User: The target is 2-hydroxymuconate tautomerase from Pseudomonas: MPQITIKLPAPIIDPDLRQRLAQGVTDVAVDVENIPNRPETRFFCWVIVEAVEPGAWTCGGLQPEHVVPCYATVLVPAGVLTPDLRRRYVGQLDKAIRCSLGNELGQRVATSIVIQDVADGTWGANGAVMNLADFVAKVGFEHLQHARN

The starting antibody Fv, numbered sequentially along each chain: VH: QVQLPESGPRLVKPSETLSLTCSVSGEKKIRYIYPWTWIRQHPGKGLEWIGNIFGSGVTYYSPSLKTRLTISIDTSKNQFYLRLNSATAADTAVYYCARQDEDENSENYDYDIMDVWGQGTTVTVSS VL: DIVMTQSPLSLPVTPGEPASISCRSSQSLVNLNGRNDLDWYLQKPGQSPQLLIYLASNRLSGVPDRFSGSGSGTYFTLKISRVEAEDVGVYYCMQTLQVPRTFGQGTKVEIK

The two are predicted to dock like this:
Amino acid sequence: MPQITIKLPAPIIDPDLRQRLAQGVTDVAVDVENIPNRPETRFFCWVIVEAVEPGAWTCGGLQPEHVVPCYATVLVPAGVLTPDLRRRYVGQLDKAIRCSLGNELGQRVATSIVIQDVADGTWGANGAVMNLADFVAKVGFEHLQHARN
Amino acid sequence: QVQLPESGPRLVKPSETLSLTCSVSGEKKIRYIYPWTWIRQHPGKGLEWIGNIFGSGVTYYSPSLKTRLTISIDTSKNQFYLRLNSATAADTAVYYCARQDEDENSENYDYDIMDVWGQGTTVTVSS
Amino acid sequence: DIVMTQSPLSLPVTPGEPASISCRSSQSLVNLNGRNDLDWYLQKPGQSPQLLIYLASNRLSGVPDRFSGSGSGTYFTLKISRVEAEDVGVYYCMQTLQVPRTFGQGTKVEIK
């Protein structure tokens, strides 16, 4: 289960970019979190692309001229990621965002990606609190299946 | 082992379309965020990057070829394709396909390298 | 387009001696995260190109440690500490910062 929010300046976002980001970011999440690559388990990878209105985004108090800012937040259950998996997540999410933007914009994008572990017992789904064991059972996290035995 | 055999007609008439196929075999398949690349080498010359395609379908083309060039992908067959319209003698070359991937032995997870190349196929454009 | 210029274009060597190849770019190859987007390839006679060095200085697994890459910005060097007979071929640098990706002209290394 990740919930991933990606913020980008509104003028660069179109339906095709939203679709490319959704697919690319989901593929990274499935790979890094070791989620089975099947429709039913991929369903738990939520990707939200948010358009930030013109003028609402400043860098250093100014509107960026050449650099395209991108801010992403990844919520993941505590216990799923190791330090190396976080480094991989950051690198591969940057690549997925960059390749989705295309040649011109991809060379100009600067990403800021924050990975947040959600404390066990604080994530609710469909009216129930989900613990790590519940996530492992429903989502997969195949690297954690061996650790439980 | 990943292998990337190139295939297609070795002789192409001027003004016709040069068409090549790169078949991807081995354990890695075409994936969304990974680029697949065409390179060519003219007789007695150096290497020229033609373009690439990601598993997503996003393409990047050399500007000098862009108006004649189409790179496409078929993920169900694990193949990607080169089509170069209006061929001329200047398109005579050895054509290579290449896989791009990250180095698994490093923490450069955002950088793709051309670690596997096809054997190359010679295409001659003449009447 | 970023122009890549190699020197020398031809490099006759004696086995056991060091060799050095330079590559210069028409603009800086430093990307936004501070790394240099430059790769080195060797094309042995009758073969496809093979990757040796990526990001200016990272040696690919399986490449002998006699090969090393260095440099930053617009000037890069590939060094072979002791040339062996199997090292003959044409060496290319390639920039990966911008599309189109561009190669140097190649440096032909051959045994004297």

Expert: All structures and binding outcomes here are computer predictions, not measurements.

User: What does heavy p.Tyr32Ile in CDR-H1 do?

Expert: It is expected to enhance affinity and becomes the current lead. Tyrosine lies along the target helix from Arg20 to Asp27, hydrogen bonding to Arg20's backbone. With isoleucine the pose shifts, and the side chain meets target Asp27, Val30 and Asn37. Heavy Ile33 also moves from target Lys95 and Ala96 toward Asp27 and Asp31, so the benefit may come from the overall repositioning.

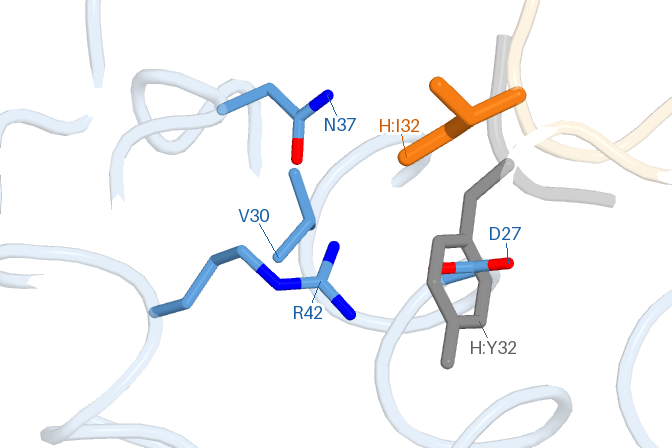
Heavy p.Tyr32Ile near target Asp27, Val30 and Asn37, with the old binder laid onto the new pose, the old side chain gray, the new one orange and target residues blue. In every panel, a dashed line is a polar contact in that particular model; the text goes by what most predictions agree on, which may be fewer bonds.

User: And heavy p.Asp112Val, in CDR-H3?

Expert: The predicted effect is strongly negative, so the current lead stays. Aspartate forms a salt bridge with target Lys95, which neutral valine cannot do. No reliable pose emerges, suggesting that this charge pair helps anchor the loop.

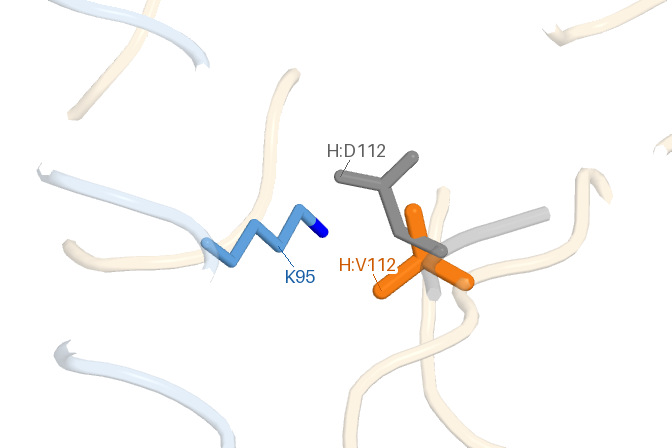
Heavy p.Asp112Val beside target Lys95.

User: How does heavy p.Tyr109Arg fare in the same loop?

Expert: It is predicted to diminish binding sharply and is dropped. Tyrosine hydrogen bonds to target Asp84 and rests against Arg87, Arg88 and Gly91, while its backbone bonds to Gln92. With arginine, the binder cannot be placed with confidence. Losing the ring and bringing positive charge beside the target's arginines could both contribute.

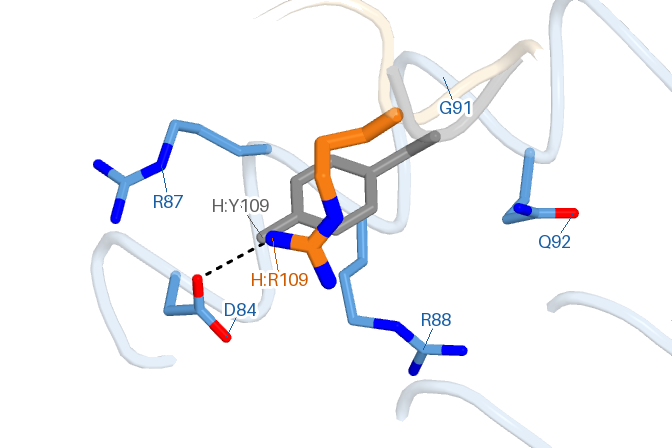
Heavy p.Tyr109Arg with target Asp84, Arg87 and Arg88.

User: The next round is heavy p.Ser56Tyr, in CDR-H2. What happens?

Expert: The modelled interaction gets weaker, and serine stays. Serine touches target Gln23 and hydrogen bonds to Asp27 through both side chain and backbone. Tyrosine covers Gln23, Gly24 and Asp27 but loses those bonds, and the extra surface apparently does not compensate.

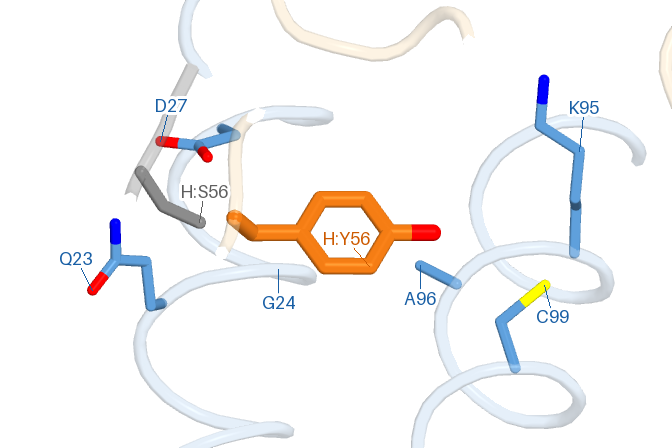
Heavy p.Ser56Tyr with target Gln23, Gly24 and Asp27.

User: What about its neighbor, heavy p.Gly57Val?

Expert: This is computed to be favorable and joins Ile32 in the current lead. Glycine has no consistent contact, whereas valine reaches target Gln23. Heavy Phe54 also settles against target Lys95 and Cys99, and heavy Ile33 gains a backbone hydrogen bond to Lys95, though heavy Ile32 leaves target Val30 and Asn37. Valine may fill a gap and steady the loop.

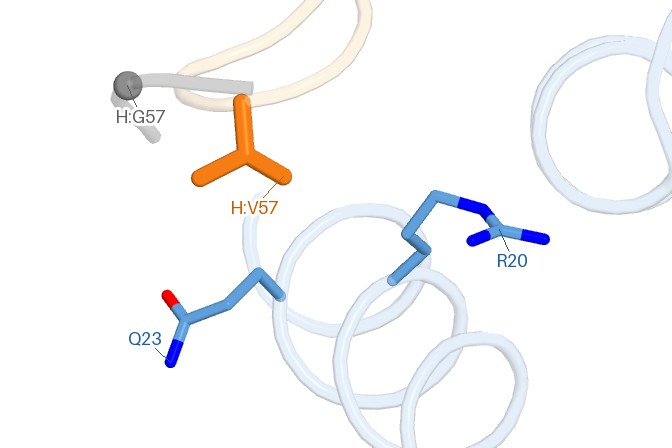
Heavy p.Gly57Val near target Arg20 and Gln23.

User: What comes of heavy p.Ile32Arg?

Expert: It is expected to reduce affinity, so isoleucine remains. Isoleucine sits against target Asp27. Arginine instead hydrogen bonds to Asn37 in a target loop, which brings it close to the similarly charged Arg42. That repulsion, along with the loss of heavy Ile33's bond to target Lys95, may outweigh the new contact.

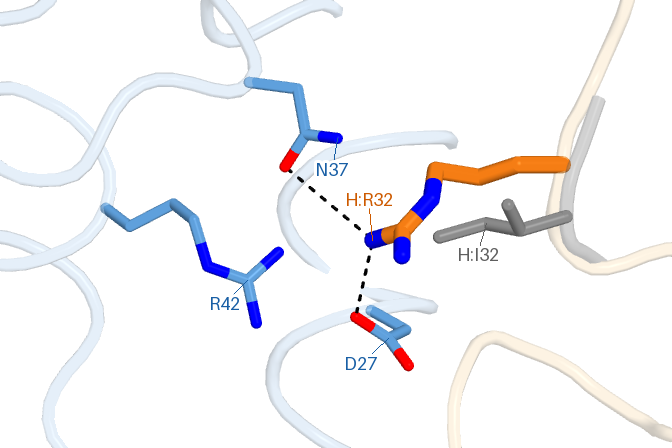
Heavy p.Ile32Arg with target Asp27, Asn37 and Arg42.

User: And heavy p.Ile33Thr, one position along?

Expert: The modelled interaction gets much weaker, and the replacement is discarded. Isoleucine spans two target helices, touching Asp27, Val28 and Asp31 on one and Gln92 on the other, with its backbone bonded to Lys95. Threonine keeps Val28 and hydrogen bonds to Asp31, but lets go of the second helix. Bridging them seems to need the larger, nonpolar side chain.

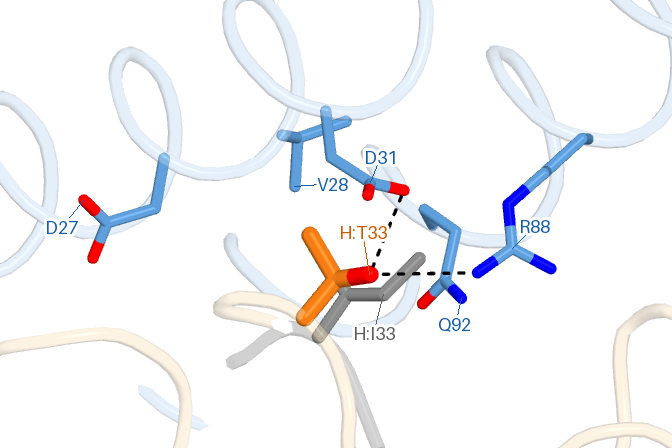
Heavy p.Ile33Thr with target Asp27, Val28, Asp31 and Gln92.

User: What does heavy p.Tyr60His do in CDR-H2?

Expert: The predicted effect is roughly neutral, and the current lead keeps tyrosine. Both rings touch target Cys99 and hydrogen bond to its backbone. Histidine gives up the contact with Gly102, and heavy Phe54 slips off Cys99, at little apparent cost. Either polar ring seems adequate here.

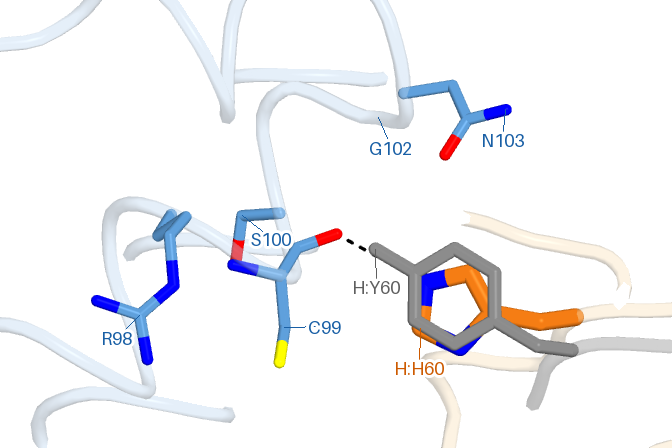
Heavy p.Tyr60His with target Cys99 and Gly102.

User: How about heavy p.Ser56Asp?

Expert: It is computed to be highly unfavorable and is not kept. Serine's hydrogen bonds to target Asp27 vanish, and aspartate only grazes Gln23. Its carboxylate probably repels Asp27. Taken with the tyrosine result, this suggests that the position needs a small hydrogen bond donor.

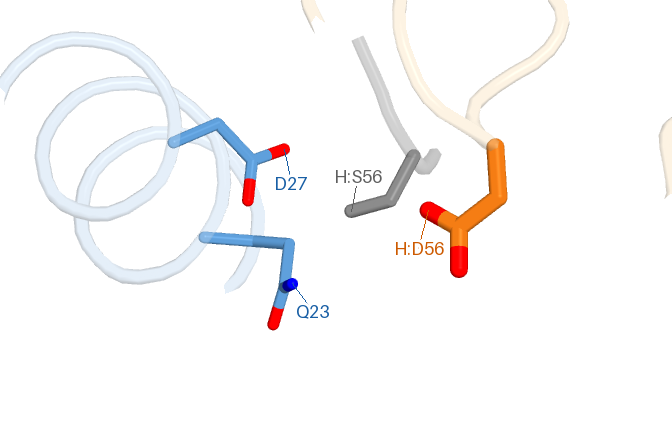
Heavy p.Ser56Asp near target Gln23 and Asp27.

User: What is the outcome for heavy p.Tyr109Ser?

Expert: Affinity is expected to fall steeply, so tyrosine stays. Serine makes only a backbone hydrogen bond to target Gln92, losing the bond to Asp84 and the packing against Arg87 and Arg88. A hydroxyl alone appears insufficient without the ring to extend its reach and lie against the arginines.

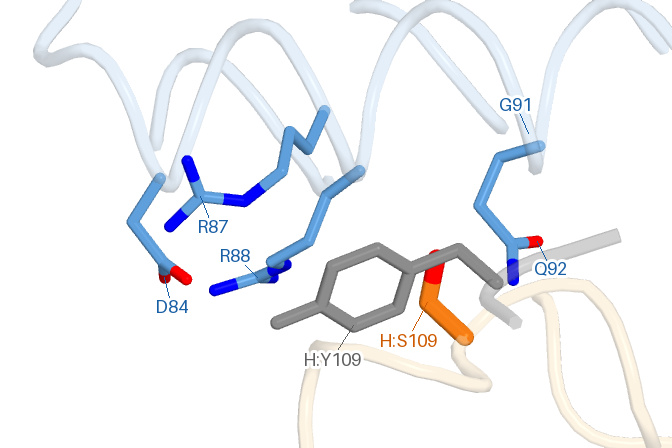
Heavy p.Tyr109Ser with target Asp84, Arg87, Arg88 and Gln92.

User: This round combines heavy p.Arg31Asn and heavy p.Tyr109Leu. How does the pair do?

Expert: Together they are predicted to diminish binding greatly, and neither is kept. Heavy Arg31, in CDR-H1, forms a salt bridge with target Asp31 that asparagine cannot make, while leucine lacks tyrosine's ring and hydroxyl. No dependable pose is found. The result fits the other replacements at 109, but the cost cannot be assigned to either change.

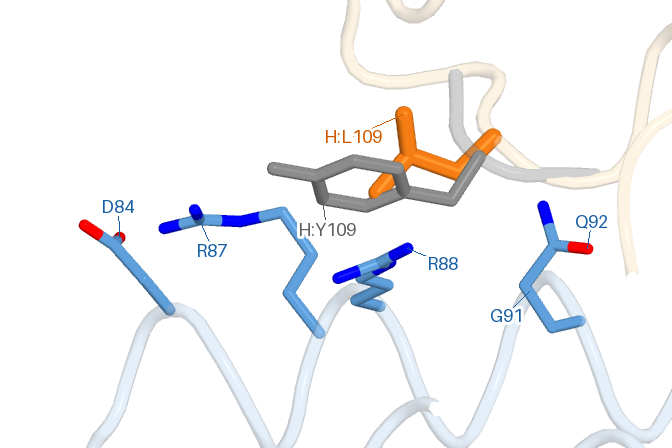
Heavy p.Tyr109Leu with target Asp84, Arg87 and Arg88.

User: And heavy p.Ile32Tyr with light p.Gln98Asn?

Expert: The predicted effect is negative, leaving the current lead unchanged. Tyrosine keeps isoleucine's contact with target Asp27 and adds hydrogen bonds to Asn37 and Arg42. In CDR-L3, asparagine preserves glutamine's hydrogen bond to target Gln107. These contacts do not explain the decline, and the replacements are not separated, although round one also favors isoleucine over tyrosine.

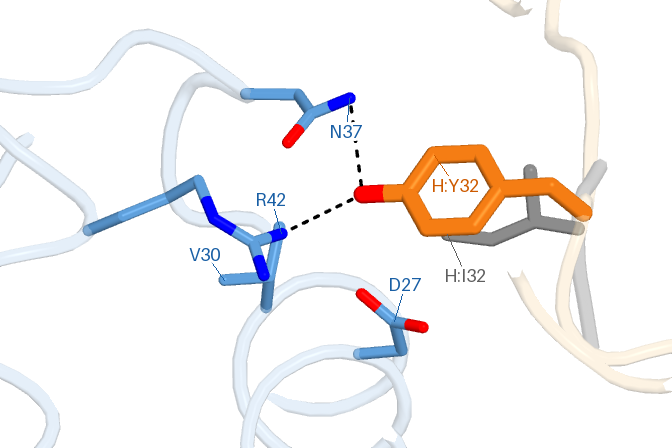
Heavy p.Ile32Tyr with target Asp27, Asn37 and Arg42.

User: What about heavy p.Val58Phe with heavy p.Asp103Trp?

Expert: The pair is predicted to boost binding, and both enter the current lead. In CDR-H2, valine touches only target Cys99, whereas phenylalanine reaches Gly24, Ala96, Cys99 and Ser100, small residues that leave room for a ring between the helices. Heavy Ser56 also gains a hydrogen bond to target Gln23, and heavy Val57 reaches Arg20. At 103, in CDR-H3, neither residue holds a lasting contact. The ring at 58 is a plausible explanation, but an indirect contribution from tryptophan cannot be excluded.

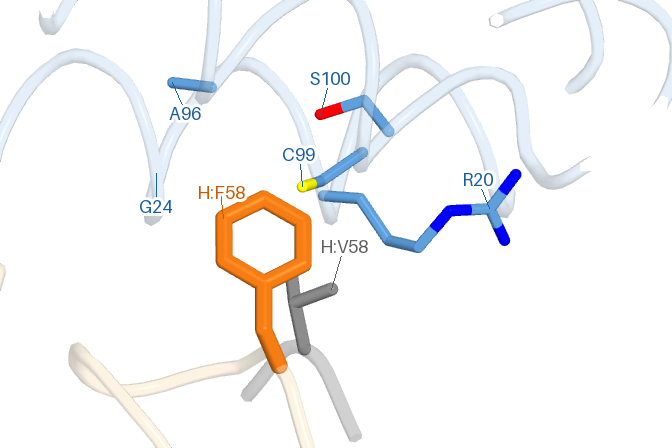
Heavy p.Val58Phe with target Gly24, Ala96, Cys99 and Ser100.

User: How does heavy p.Asp110Tyr turn out?

Expert: It is computed to be unfavorable, so aspartate stays. This CDR-H3 residue lies against target Gly91, near the like charge of Asp94. Tyrosine removes that charge and adds contact with Gln92, but neighboring heavy Tyr109 loses its hold on target Asp84. The bulky ring may disturb a contact worth more than the relief from repulsion.

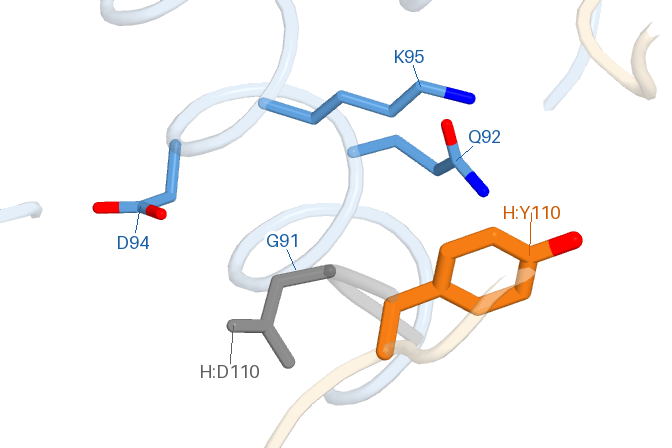
Heavy p.Asp110Tyr with target Gly91, Gln92 and Asp94.

User: And heavy p.Arg31Lys together with heavy p.Phe58Ile?

Expert: The modelled interaction gets weaker, and both are set aside. Lysine keeps the salt bridge to target Asp31 but loses arginine's packing against it. Isoleucine retains target Cys99 and Ser100 and picks up Arg20, yet leaves Gly24 and Ala96. Looser packing at either position could be responsible.

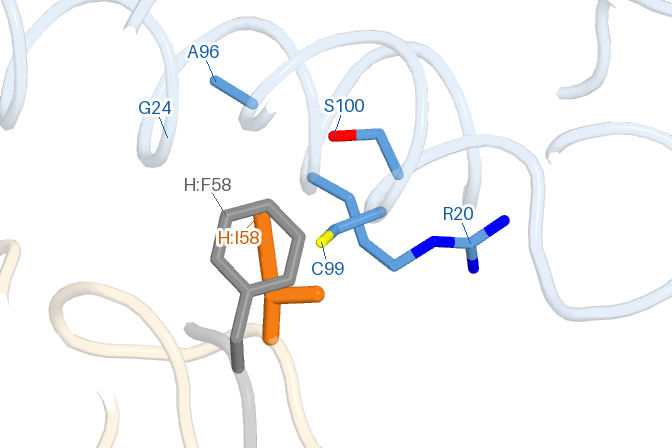
Heavy p.Phe58Ile with target Arg20, Gly24, Ala96, Cys99 and Ser100.

User: Which design comes out best overall?

Expert: The one carrying heavy p.Tyr32Ile, p.Gly57Val, p.Val58Phe and p.Asp103Trp, with the light chain unchanged. It has a confidently modelled interface and is predicted to bind far better than the start.

Its sequence is: VH: QVQLPESGPRLVKPSETLSLTCSVSGEKKIRIIYPWTWIRQHPGKGLEWIGNIFGSVFTYYSPSLKTRLTISIDTSKNQFYLRLNSATAADTAVYYCARQDEWENSENYDYDIMDVWGQGTTVTVSS VL: DIVMTQSPLSLPVTPGEPASISCRSSQSLVNLNGRNDLDWYLQKPGQSPQLLIYLASNRLSGVPDRFSGSGSGTYFTLKISRVEAEDVGVYYCMQTLQVPRTFGQGTKVEIK

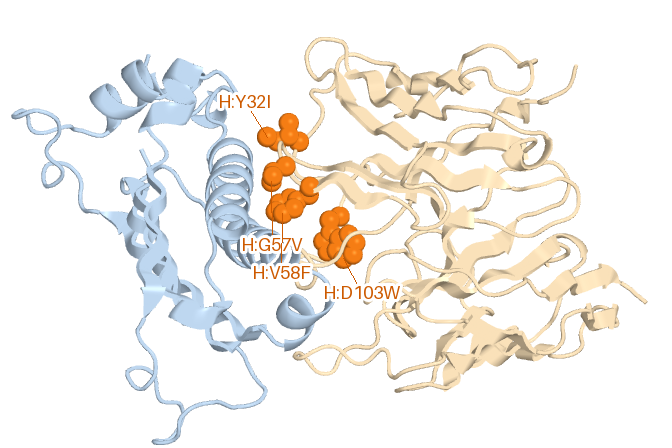
The whole final complex, with the target pale blue, the binder pale orange and side chains that differ from the start as orange spheres.

User: What does this target want from a binder?

Expert: The predictions favor a heavy chain that spans the target helices around Asp27 and Lys95. In CDR-H3, they favor Tyr109 lying against target Arg87 and Arg88 while bonding to Asp84, and an acidic residue at 112 for target Lys95. In CDR-H1, they favor isoleucine at 32 and 33, the latter bridging the helices. A positive residue at heavy 31 pairs with target Asp31, though that position is never changed alone.

In CDR-H2, they favor a small donor at 56 for target Asp27, valine at 57, and probably an aromatic ring at 58, while 60 accepts tyrosine or histidine. Light Leu32, Leu97, Gln98 and Val99 add contacts around target Asn103 and Gln107, but their importance is largely untested.

The predictions argue against negative charge or bulk at heavy 56, long side chains at 32, a smaller polar residue at 33, a bulky ring at 110, and giving up Tyr109 or Asp112. They also caution against gaining a hydrogen bond at the expense of packing across the helices.